The target is the regulatory protein GemA from Rhodobacterales, possibly just one domain of it. The site is a largely helical surface with adjoining loops, and the binder is an 88-residue minibinder.

Target sequence: MTANLKRQIFAQCRELGMDNDARQEMQLQVTGKSSLTDMGQADLLRVVSHLKEAGASTRPGGKKKHPRAKHGGVRFIHVLWSLLGSRGELKDPTRAGLNKFIRSRFGDTWGAEVADVDMLIEHEQISDVINALTDWCWRAGIELEQ

Starting binder: SPDEFPPELAERFPFLIWAFYWELDRARARGVPVEEAGRDKHALAYRIVEELDPEDIDEDGDGLSPRAMIRSFGRIQRLLRRHIRAAQ

In silico complex, binder last:
């Protein structure tokens, strides 16, 4: 993680034409630390954010490592559904079962029909599903935080 | 802006940012004054990232493994609850 962020900072500075002296002065102004070796993950991300606002790319070296992943909350929905299924809590632990649950539970509330869980993009809809699934985990005695 | 999540965190850690808003919504439902506790989301987001277990972060991607998502979810909840209590 930190090594990847450091590589991104060097690439962003190169893109913006900053030499090492300019980079260290910027790092001091943004974080209070001139050296990358003194920075934690949050410091490095502040530097990345600053450089993006100055016009630099938001990606390490501008290179994509793999196809963009699905929405992180949707990935967590799948994790919770699998967990409930593995504990014997579901009549139908398949994707079709998940989609049926979502349509039955939320179709009227949202005023829209969702064909598939992976098509959810609205934060509030994703949160509604996760709230229902985590509450189900708690009722079933499944601990999520231990 | 101190009330806006950093775009880099939202792009890189969409699950973690979602989990943060989810916990704020639950706190609001319990009657906690989350507008004050959720102020300065920018600084709080970086603080959460600083406290993550590096082993839970996928260095090559923008996602977390299923096990890492479960652990990070719990860690974010504890960190945010602690922050909300300190603000009261």
């Amino acid at each position: 993680m930190t090594a990847n962020l450091k590589r991104q900072i060097f690439a962003q500075c190169r893109e913006l034409g900053m030499d090492n002296d300019a980079r260290q002065e910027m790092q001091l102004q943004v974080t209070g630390k001139s050296s990358l070796t003194d920075m934690g993950q949050a410091d490095l991300l502040r530097v990345v954010s600053h450089l993006k606002e100055a016009g630099a790319s938001t990606r390490p070296g501008g290179k994509k490592k793999h196809p963009r992943a699905k929405h992180g909350g949707v990935r967590f929905i799948h994790v919770l559904w699998s967990l409930l299924g593995s504990r014997g809590e579901l009549k139908d632990p398949t994707r079709a079962g998940l989609n049926k649950f979502i349509r039955s539970r939320f179709g009227d509330t949202w005023g829209a029909e969702v064909a598939d869980v992976d098509m959810l993009i609205e934060h509030e809809q994703i949160s509604d599903v996760i709230n229902a699934l985590t509450d189900w985990c708690w009722r079933a005695g499944i601990e999520l935080e231990q | 802006s101190p009330d806006e999540f950093p775009p880099e965190l939202a792009e890189r850690f969409p699950f973690l940012i979602w989990a943060f808003y989810w916990e704020l919504d639950r706190a609001r439902a319990r009657g906690v004054p989350v507008e004050e506790a959720g102020r300065d989301k920018h600084a709080l987001a970086y603080r959460i990232v600083e406290e993550l277990d590096p082993e839970d972060i996928d260095e090559d991607g923008d996602g977390l493994s299923p096990r890492a998502m479960i652990r990070s979810f719990g860690r974010i909840q504890r960190l945010l609850r602690r922050h909300i209590r300190a603000a009261q």

Every structure and change in binding here is computed, not measured. Substituted positions always belong to the binder, and the residues they contact belong to the target.

## Positions 11 and 74

The starting design has no reliable pose, so its contacts are unknown. What comes of glutamine in place of Glu11 in helix 1 and threonine in place of Gly74 in helix 4?

Predicted binding is essentially unchanged. Thr74 rests against Glu145, while Gln11 finds no lasting partner. The starting design remains the current lead.

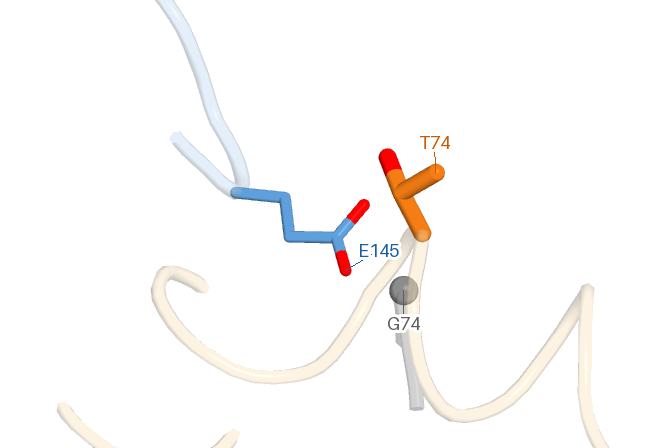
Threonine in place of Gly74 near target Glu145, with old side chains gray, new ones orange and target residues blue. Here and below, any dashes link polar atoms that lie close in one sampled model; the description keeps to bonds found in a majority of the models.

## Positions 8 and 63

What about asparagine in place of Glu8 in helix 1 and aspartate in place of Gly63 in a loop?

This design comes out ahead in the prediction and becomes the current lead. Asn8 makes no consistent contact, but Asp63 forms a salt bridge with Arg75, a charge pairing that may help settle the binder.

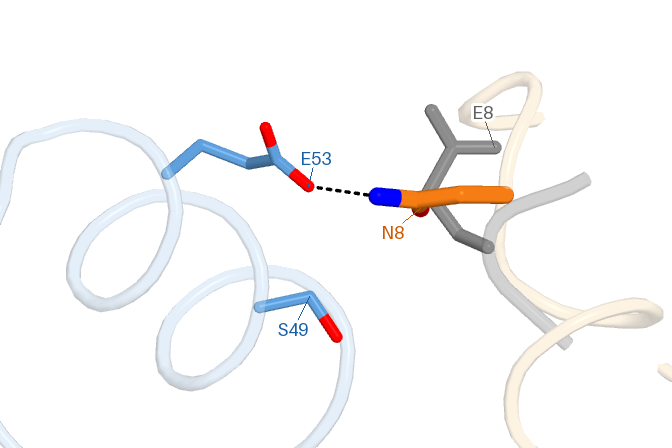
Asparagine in place of Glu8, with target Ser49 and Glu53.

## Positions 17 and 57

Ile17 in helix 2 has no regular partner, and loop residue Ile57 grazes Gln41. How do alanine in place of Ile17 and leucine in place of Ile57 fare?

Predicted affinity rises, and both are kept. Neither makes much contact, but the binder repositions: its Leu9 packs on Leu45, Glu11 pairs with Lys52, and Arg12 meets Leu5. Any benefit is probably indirect.

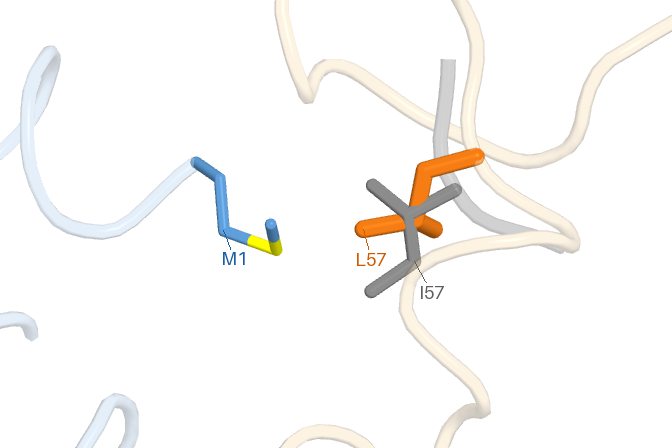
Leucine in place of Ile57, with target Met1.

## Positions 8, 14, 50 and 54

Asn8 lies against Ser49, Pro14 brushes Arg68 and Gly72, and Pro54 brushes Met1. Glu50 in helix 3 hydrogen-bonds to the backbone of Gln41 and Ala42. What follows from leucine in place of Asn8, glutamine in place of Pro14, lysine in place of Glu50 and tyrosine in place of Pro54?

Predicted affinity falls sharply, and no reliable pose remains. Lysine cannot accept Glu50's hydrogen bonds, one possible cause among four substitutions.

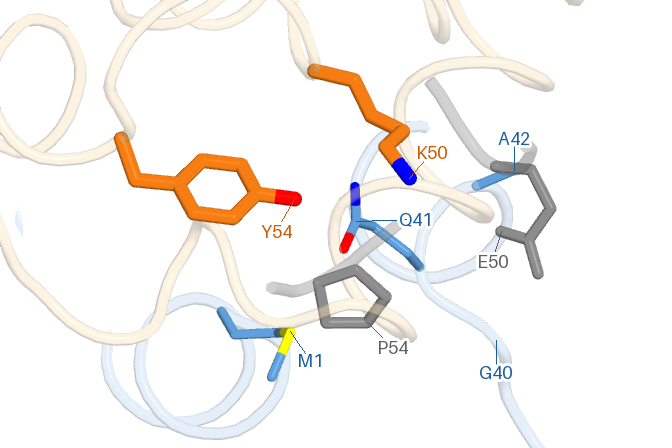
Lysine in place of Glu50 and tyrosine in place of Pro54, with target Met1, Gly40, Gln41 and Ala42.

## Positions 50 and 73

Glu50 holds those backbone bonds, while Phe73 in helix 4 packs against Phe76. What does tyrosine in place of each do?

The pair is expected to reduce affinity greatly, and the model cannot place the binder with confidence. Both designs that replace Glu50 lose their pose, suggesting that its carboxylate matters, though Tyr73's added hydroxyl could also be responsible.

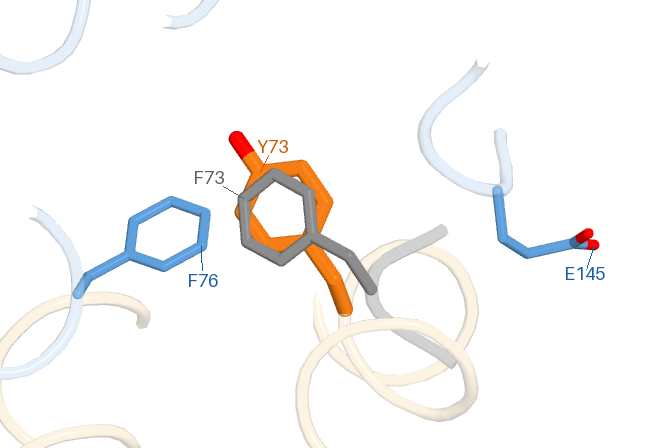
Tyrosine in place of Phe73, with target Phe76 and Glu145.

## Positions 2, 8, 11 and 22

Pro2 has no partner, Asn8 touches Ser49, Glu11 pairs with Lys52, and Trp22 in helix 2 packs on Ile130. What happens with lysine in place of Pro2, proline in place of Asn8, alanine in place of Glu11 and phenylalanine in place of Trp22?

Predicted binding barely moves, so the current lead stays. The first three make no lasting contact, while Phe22 lies against Ser127, Ile130 and Asn131. Another aromatic ring seems adequate here.

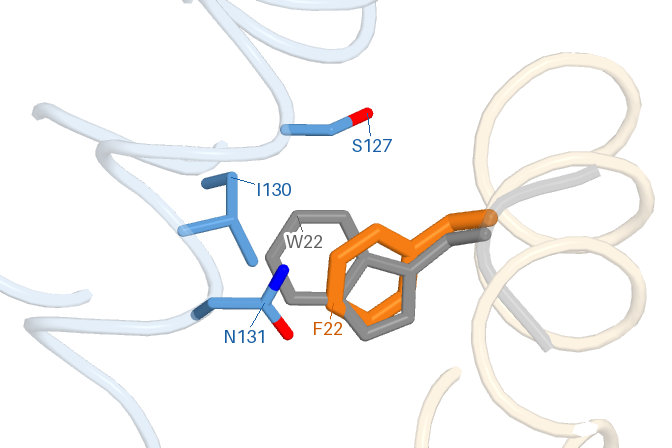
Phenylalanine in place of Trp22, with target Ser127, Ile130 and Asn131.

## Positions 23 and 62

Glu23 in helix 2 has no partner, and loop residue Asp62 bridges to Lys65 and Arg68. How do phenylalanine in place of Glu23 and glutamate in place of Asp62 compare?

Predicted binding is greatly improved, and both are carried forward. Phe23 stays out of contact, and Glu62 rests on Lys64. The binder shifts, giving up the helix 1 contacts of Leu9, Glu11 and Arg12. Its Trp18 now packs on His123 and Ile126, and its Trp22 hydrogen-bonds to Asn131. Better seating of these rings may explain the gain.

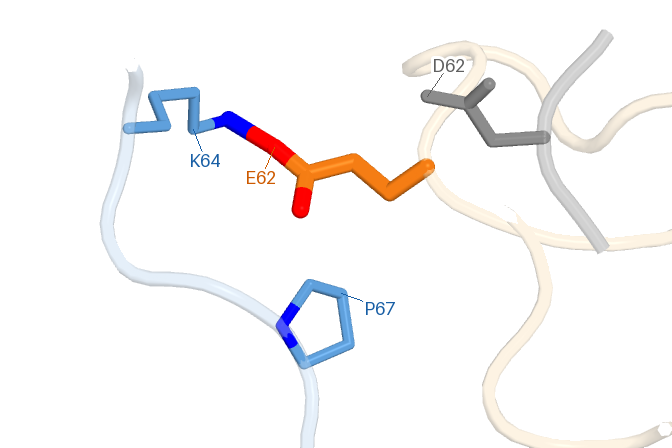
Glutamate in place of Asp62, with target Lys64 and Pro67.

## Positions 15 and 22

In helix 2, Phe15 packs against Phe76 and Trp22 bonds to Asn131. What results from tyrosine in place of Phe15 and threonine in place of Trp22?

The design comes out far behind in the prediction. Tyr15 still meets Phe76, but Thr22 only skims His123 and Ser127, and the binder's Asp58 loses its salt bridge to Arg75. Threonine may be too small, or Tyr15's hydroxyl may fit poorly.

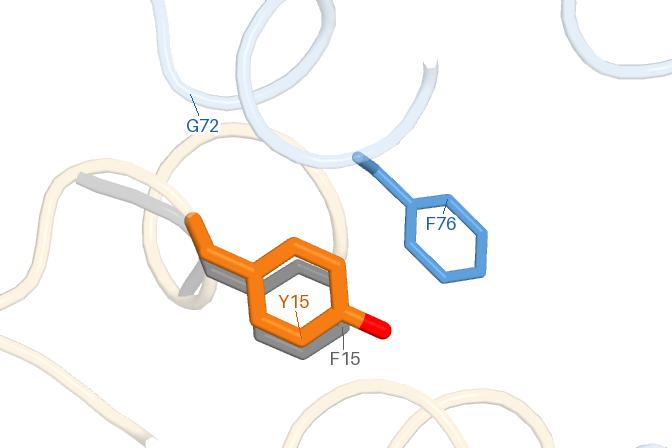
Tyrosine in place of Phe15, with target Gly72 and Phe76.

## Positions 26, 41 and 47

Arg26 in helix 2 grazes Asn131, while Lys41 and Arg47 in helix 3 lack partners. What about glutamine in place of Arg26, phenylalanine in place of Lys41 and glutamate in place of Arg47?

Together they are expected to enhance affinity, giving a new current lead. They add no direct contacts, but the binder's Trp18 now bonds to Ser127 and its Phe73 reaches Thr134 and Leu144. Shedding positive charge may suit a site rich in lysine and arginine.

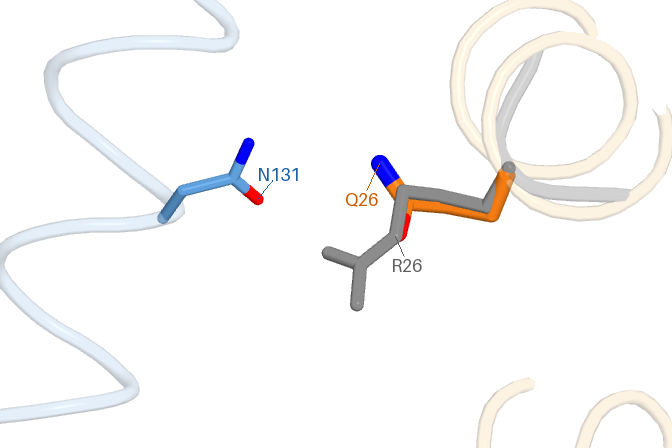
Glutamine in place of Arg26, with target Asn131.

## Positions 2, 8, 57 and 59

None of these four holds a lasting contact in the current lead. What comes of alanine in place of Pro2, glutamate in place of Asn8, isoleucine in place of Leu57 and proline in place of Glu59?

Predicted affinity rises, and all four are kept, restoring the starting residues at 8 and 57. Only Glu8 engages the target, packing on Val48 and pairing with Lys52. The pose shifts so that the binder's Asp3 pairs with Lys63, Leu9 meets Leu45 and Ala10 meets His66. This broader grip plausibly outweighs the loss of Asp63's salt bridge.

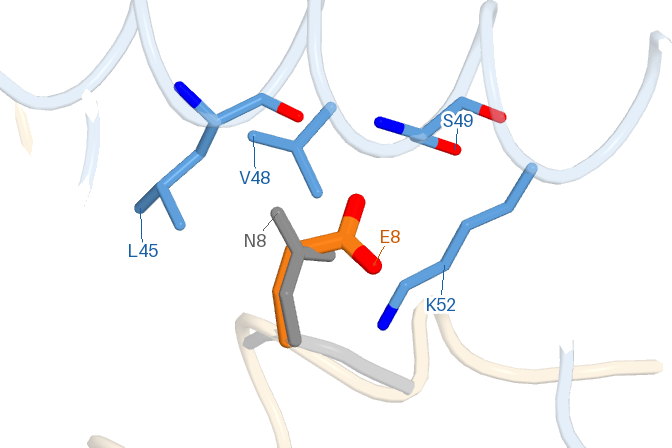
Glutamate in place of Asn8, with target Leu45, Val48, Ser49 and Lys52.

## Positions 4, 10, 12 and 69

Glu4 touches Gly62, Ala10 touches His66, Arg12 touches Met1, and Met69 in helix 4 lies across Arg75 and Phe76. What follows from leucine in place of Glu4, lysine in place of Ala10, asparagine in place of Arg12 and leucine in place of Met69?

The set is expected to hurt binding. Leu69 keeps methionine's partners and Asn12 finds Leu45, but Leu4 and Lys10 lose contact, as does the binder's Asp3 with Lys63. Lysine may be unwelcome beside this basic target loop.

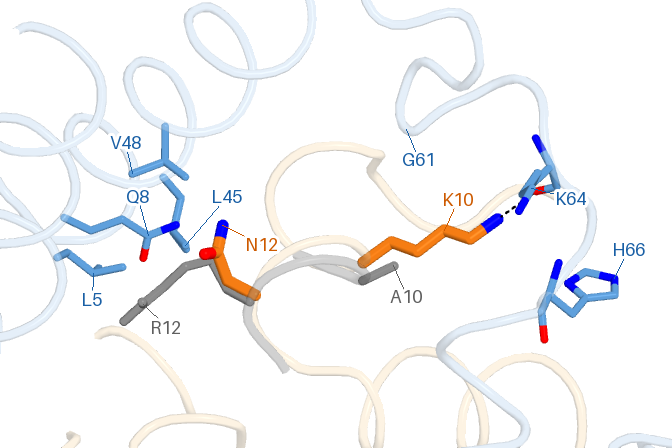
Asparagine in place of Arg12 and lysine in place of Ala10, with target residues including Leu45, Lys64 and His66.

## Positions 1, 8, 14 and 58

Ser1 brushes Glu53, Glu8 holds Val48 and Lys52, Pro14 packs on Arg68, and Asp58 pairs with Arg75. How do phenylalanine in place of Ser1, glutamine in place of Glu8, glutamate in place of Pro14 and glutamate in place of Asp58 fare?

Predicted binding is reduced. Glu58 preserves the salt bridge, but Phe1 has no partner, and Gln8 and Glu14 only graze the target. The binder's Asp3, Glu11 and Tyr21 lose contacts around target residues 63 to 68, which may account for the decline.

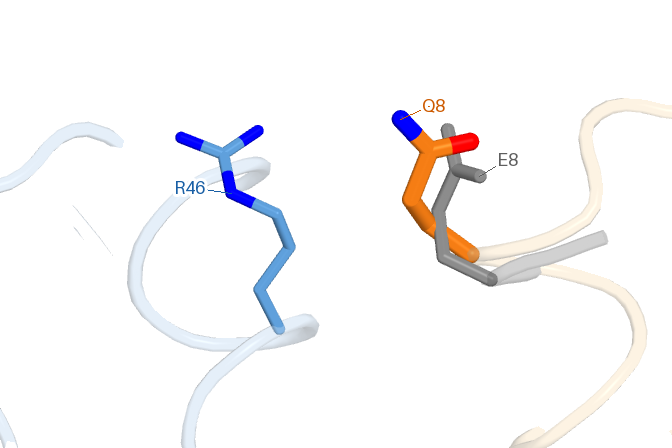
Glutamine in place of Glu8, with target Arg46.

## Positions 18 and 58

Trp18 nestles among Ala69, Gly73, Phe76, Ile126 and Ile130, while Asp58 pairs with Arg75. What happens with leucine in place of Trp18 and tyrosine in place of Asp58?

Predicted affinity falls steeply, leaving no dependable pose. Leucine probably underfills this hydrophobic pocket, and tyrosine cannot form the salt bridge. Either could be decisive.

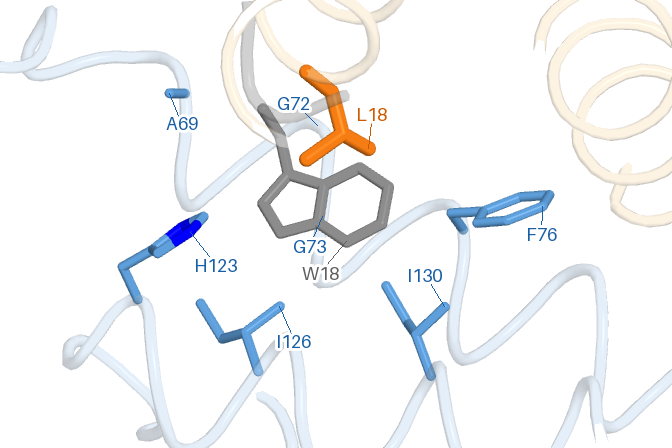
Leucine in place of Trp18, with target residues including Ala69, Phe76, Ile126 and Ile130.

## Positions 14, 69 and 78

Pro14 rests on Arg68, Met69 spans Arg75 and Phe76, and Arg78 in helix 4 pairs with Glu145. What about tyrosine in place of Pro14, isoleucine in place of Met69 and alanine in place of Arg78?

This design lands far behind in the prediction. Tyr14 adds a hydrogen bond to Arg68, but Ile69 keeps only Phe76 and Ala78 forfeits the salt bridge. The binder's Asp3 and Glu11 also lose their partners, so the losses apparently outweigh the new bond.

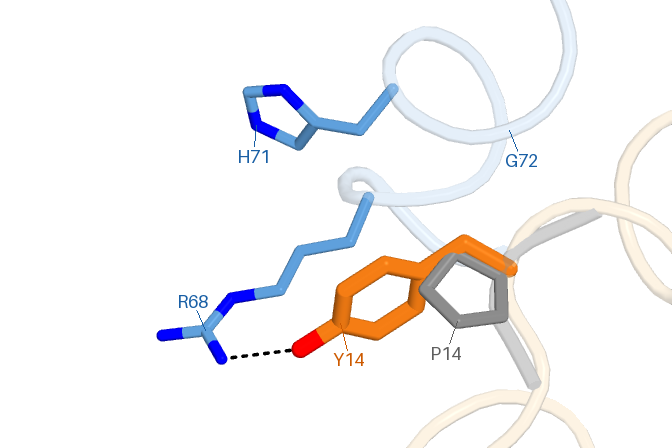
Tyrosine in place of Pro14, with target Arg68, His71 and Gly72.

## Positions 15 and 17

Phe15 packs against Phe76, and Ala17 against Ala69. What do glutamine in place of Phe15 and methionine in place of Ala17 do?

They are expected to reduce affinity. Gln15 leaves Phe76 for Gly72 and Arg75, and Met17 spreads over His66, Arg68 and Ala69, while the binder's Ala10 and Glu11 come off His66. Lost aromatic packing or crowding by methionine could explain it.

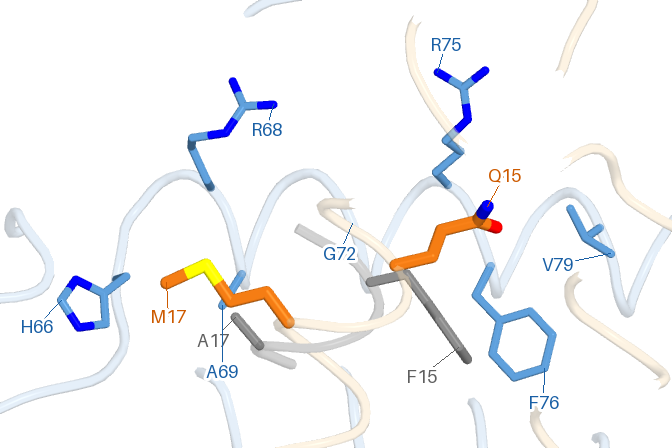
Glutamine in place of Phe15 and methionine in place of Ala17, with target residues including His66, Ala69 and Phe76.

## Positions 18 and 26

Trp18 fills its pocket, and Gln26 grazes Asn131. How do tyrosine in place of Trp18 and glutamate in place of Gln26 compare?

Predicted binding holds level, and the current lead stays. Tyr18 keeps most of the pocket contacts and hydrogen-bonds to Ser127, while Glu26 remains peripheral. A different large aromatic seems to serve.

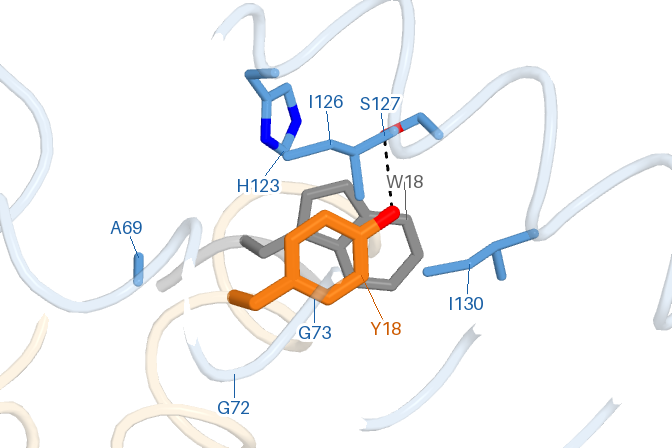
Tyrosine in place of Trp18, with target residues including Ala69, Ile126, Ser127 and Ile130.

## Positions 62 and 67

Glu62 now pairs with Arg68, and Arg67 in helix 4 has no partner. What results from aspartate in place of Glu62 and glutamate in place of Arg67?

Predicted affinity is about the same, so neither is kept. Asp62 retains the salt bridge and Glu67 stays out of contact. In this pose, either acid appears to suffice at 62.

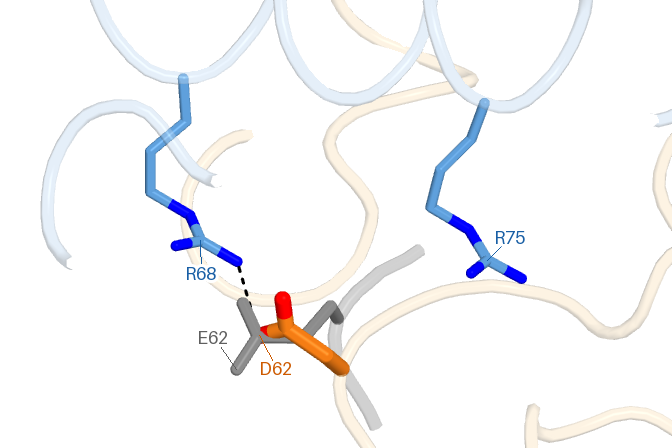
Aspartate in place of Glu62, with target Arg68 and Arg75.

## Positions 8 and 66

Glu8 holds Val48 and Lys52, and Pro66 in helix 4 touches Val79. What comes of proline in place of Glu8 and alanine in place of Pro66?

The prediction is a tie, leaving the current lead in place. Pro8 packs on Val48, Ser49 and Lys52, and Ala66 still meets Val79. Glu8's salt bridge therefore looks dispensable.

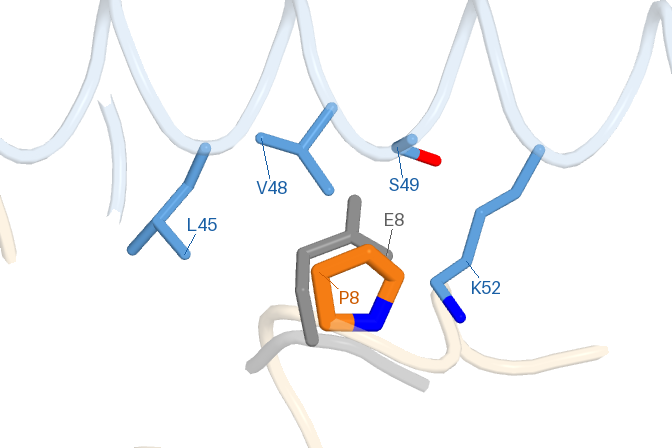
Proline in place of Glu8, with target Leu45, Val48, Ser49 and Lys52.

## Positions 14 and 26

Pro14 sits against Arg68, and Gln26 skims Asn131. What follows from glutamate in place of Pro14 and histidine in place of Gln26?

Predicted affinity falls. Both new residues make only glancing contact, and the binder's Asp3, Ala10 and Glu11 let go of Lys63 and His66. Every design replacing Pro14 trails in the prediction, though none changes it alone. Its compact, rigid ring may help position this end of the binder.

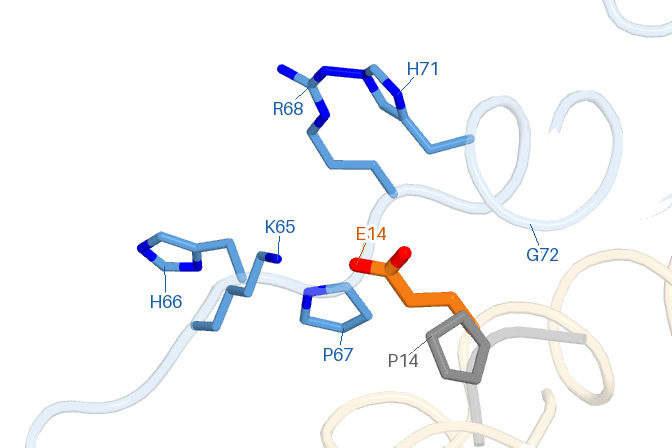
Glutamate in place of Pro14, with target residues including His66, Arg68 and Gly72.

## What GemA wants from a binder

The best design is the one that brings in Ala2 and Pro59 and restores Glu8 and Ile57. It also carries Ala17, Phe23, Gln26, Phe41, Glu47, Glu62 and Asp63. It comes out far ahead of the start in the prediction, with a confidently modelled interface.

Final binder: SADEFPPELAERFPFLAWAFYWFLDQARARGVPVEEAGRDFHALAYEIVEELDPEDIDPDGEDLSPRAMIRSFGRIQRLLRRHIRAAQ

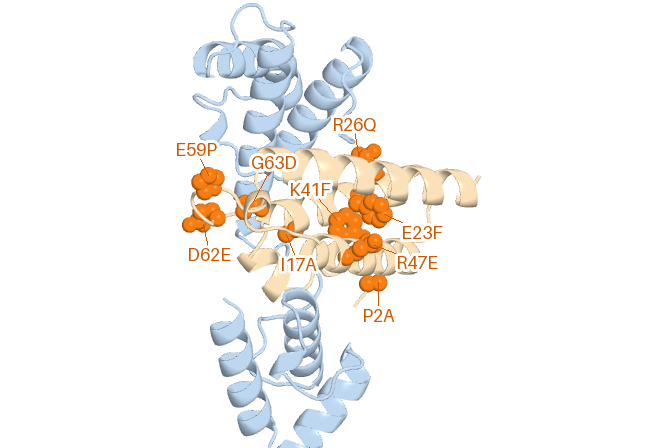
The final complex, with the target pale blue, the binder pale orange and side chains that differ from the start as orange spheres.

The predictions favor an aromatic core: tryptophan or tyrosine at binder position 18 in the pocket by Ile126 and Ile130, a large ring at 22 near Asn131, and phenylalanines at 15 and 73 against Phe76, alongside the binder's Met69.

Around that core they favor complementary charges, with binder acids at 3, 58, 60 and 62 facing target Lys63, Arg75 and Arg68, and arginines at 78 and 81 facing Glu145. They also favor keeping the binder's Glu50 by Ala42, and its compact Ala10, Pro14 and Ala17 against the target stretch from His66 to Ala69.

Since substitutions come in groups, these preferences remain inferences. The predictions argue against non-aromatic replacements in the core, removing the charges at 50, 58 or 78, and bulky additions that loosen the hold on target Lys63 and His66.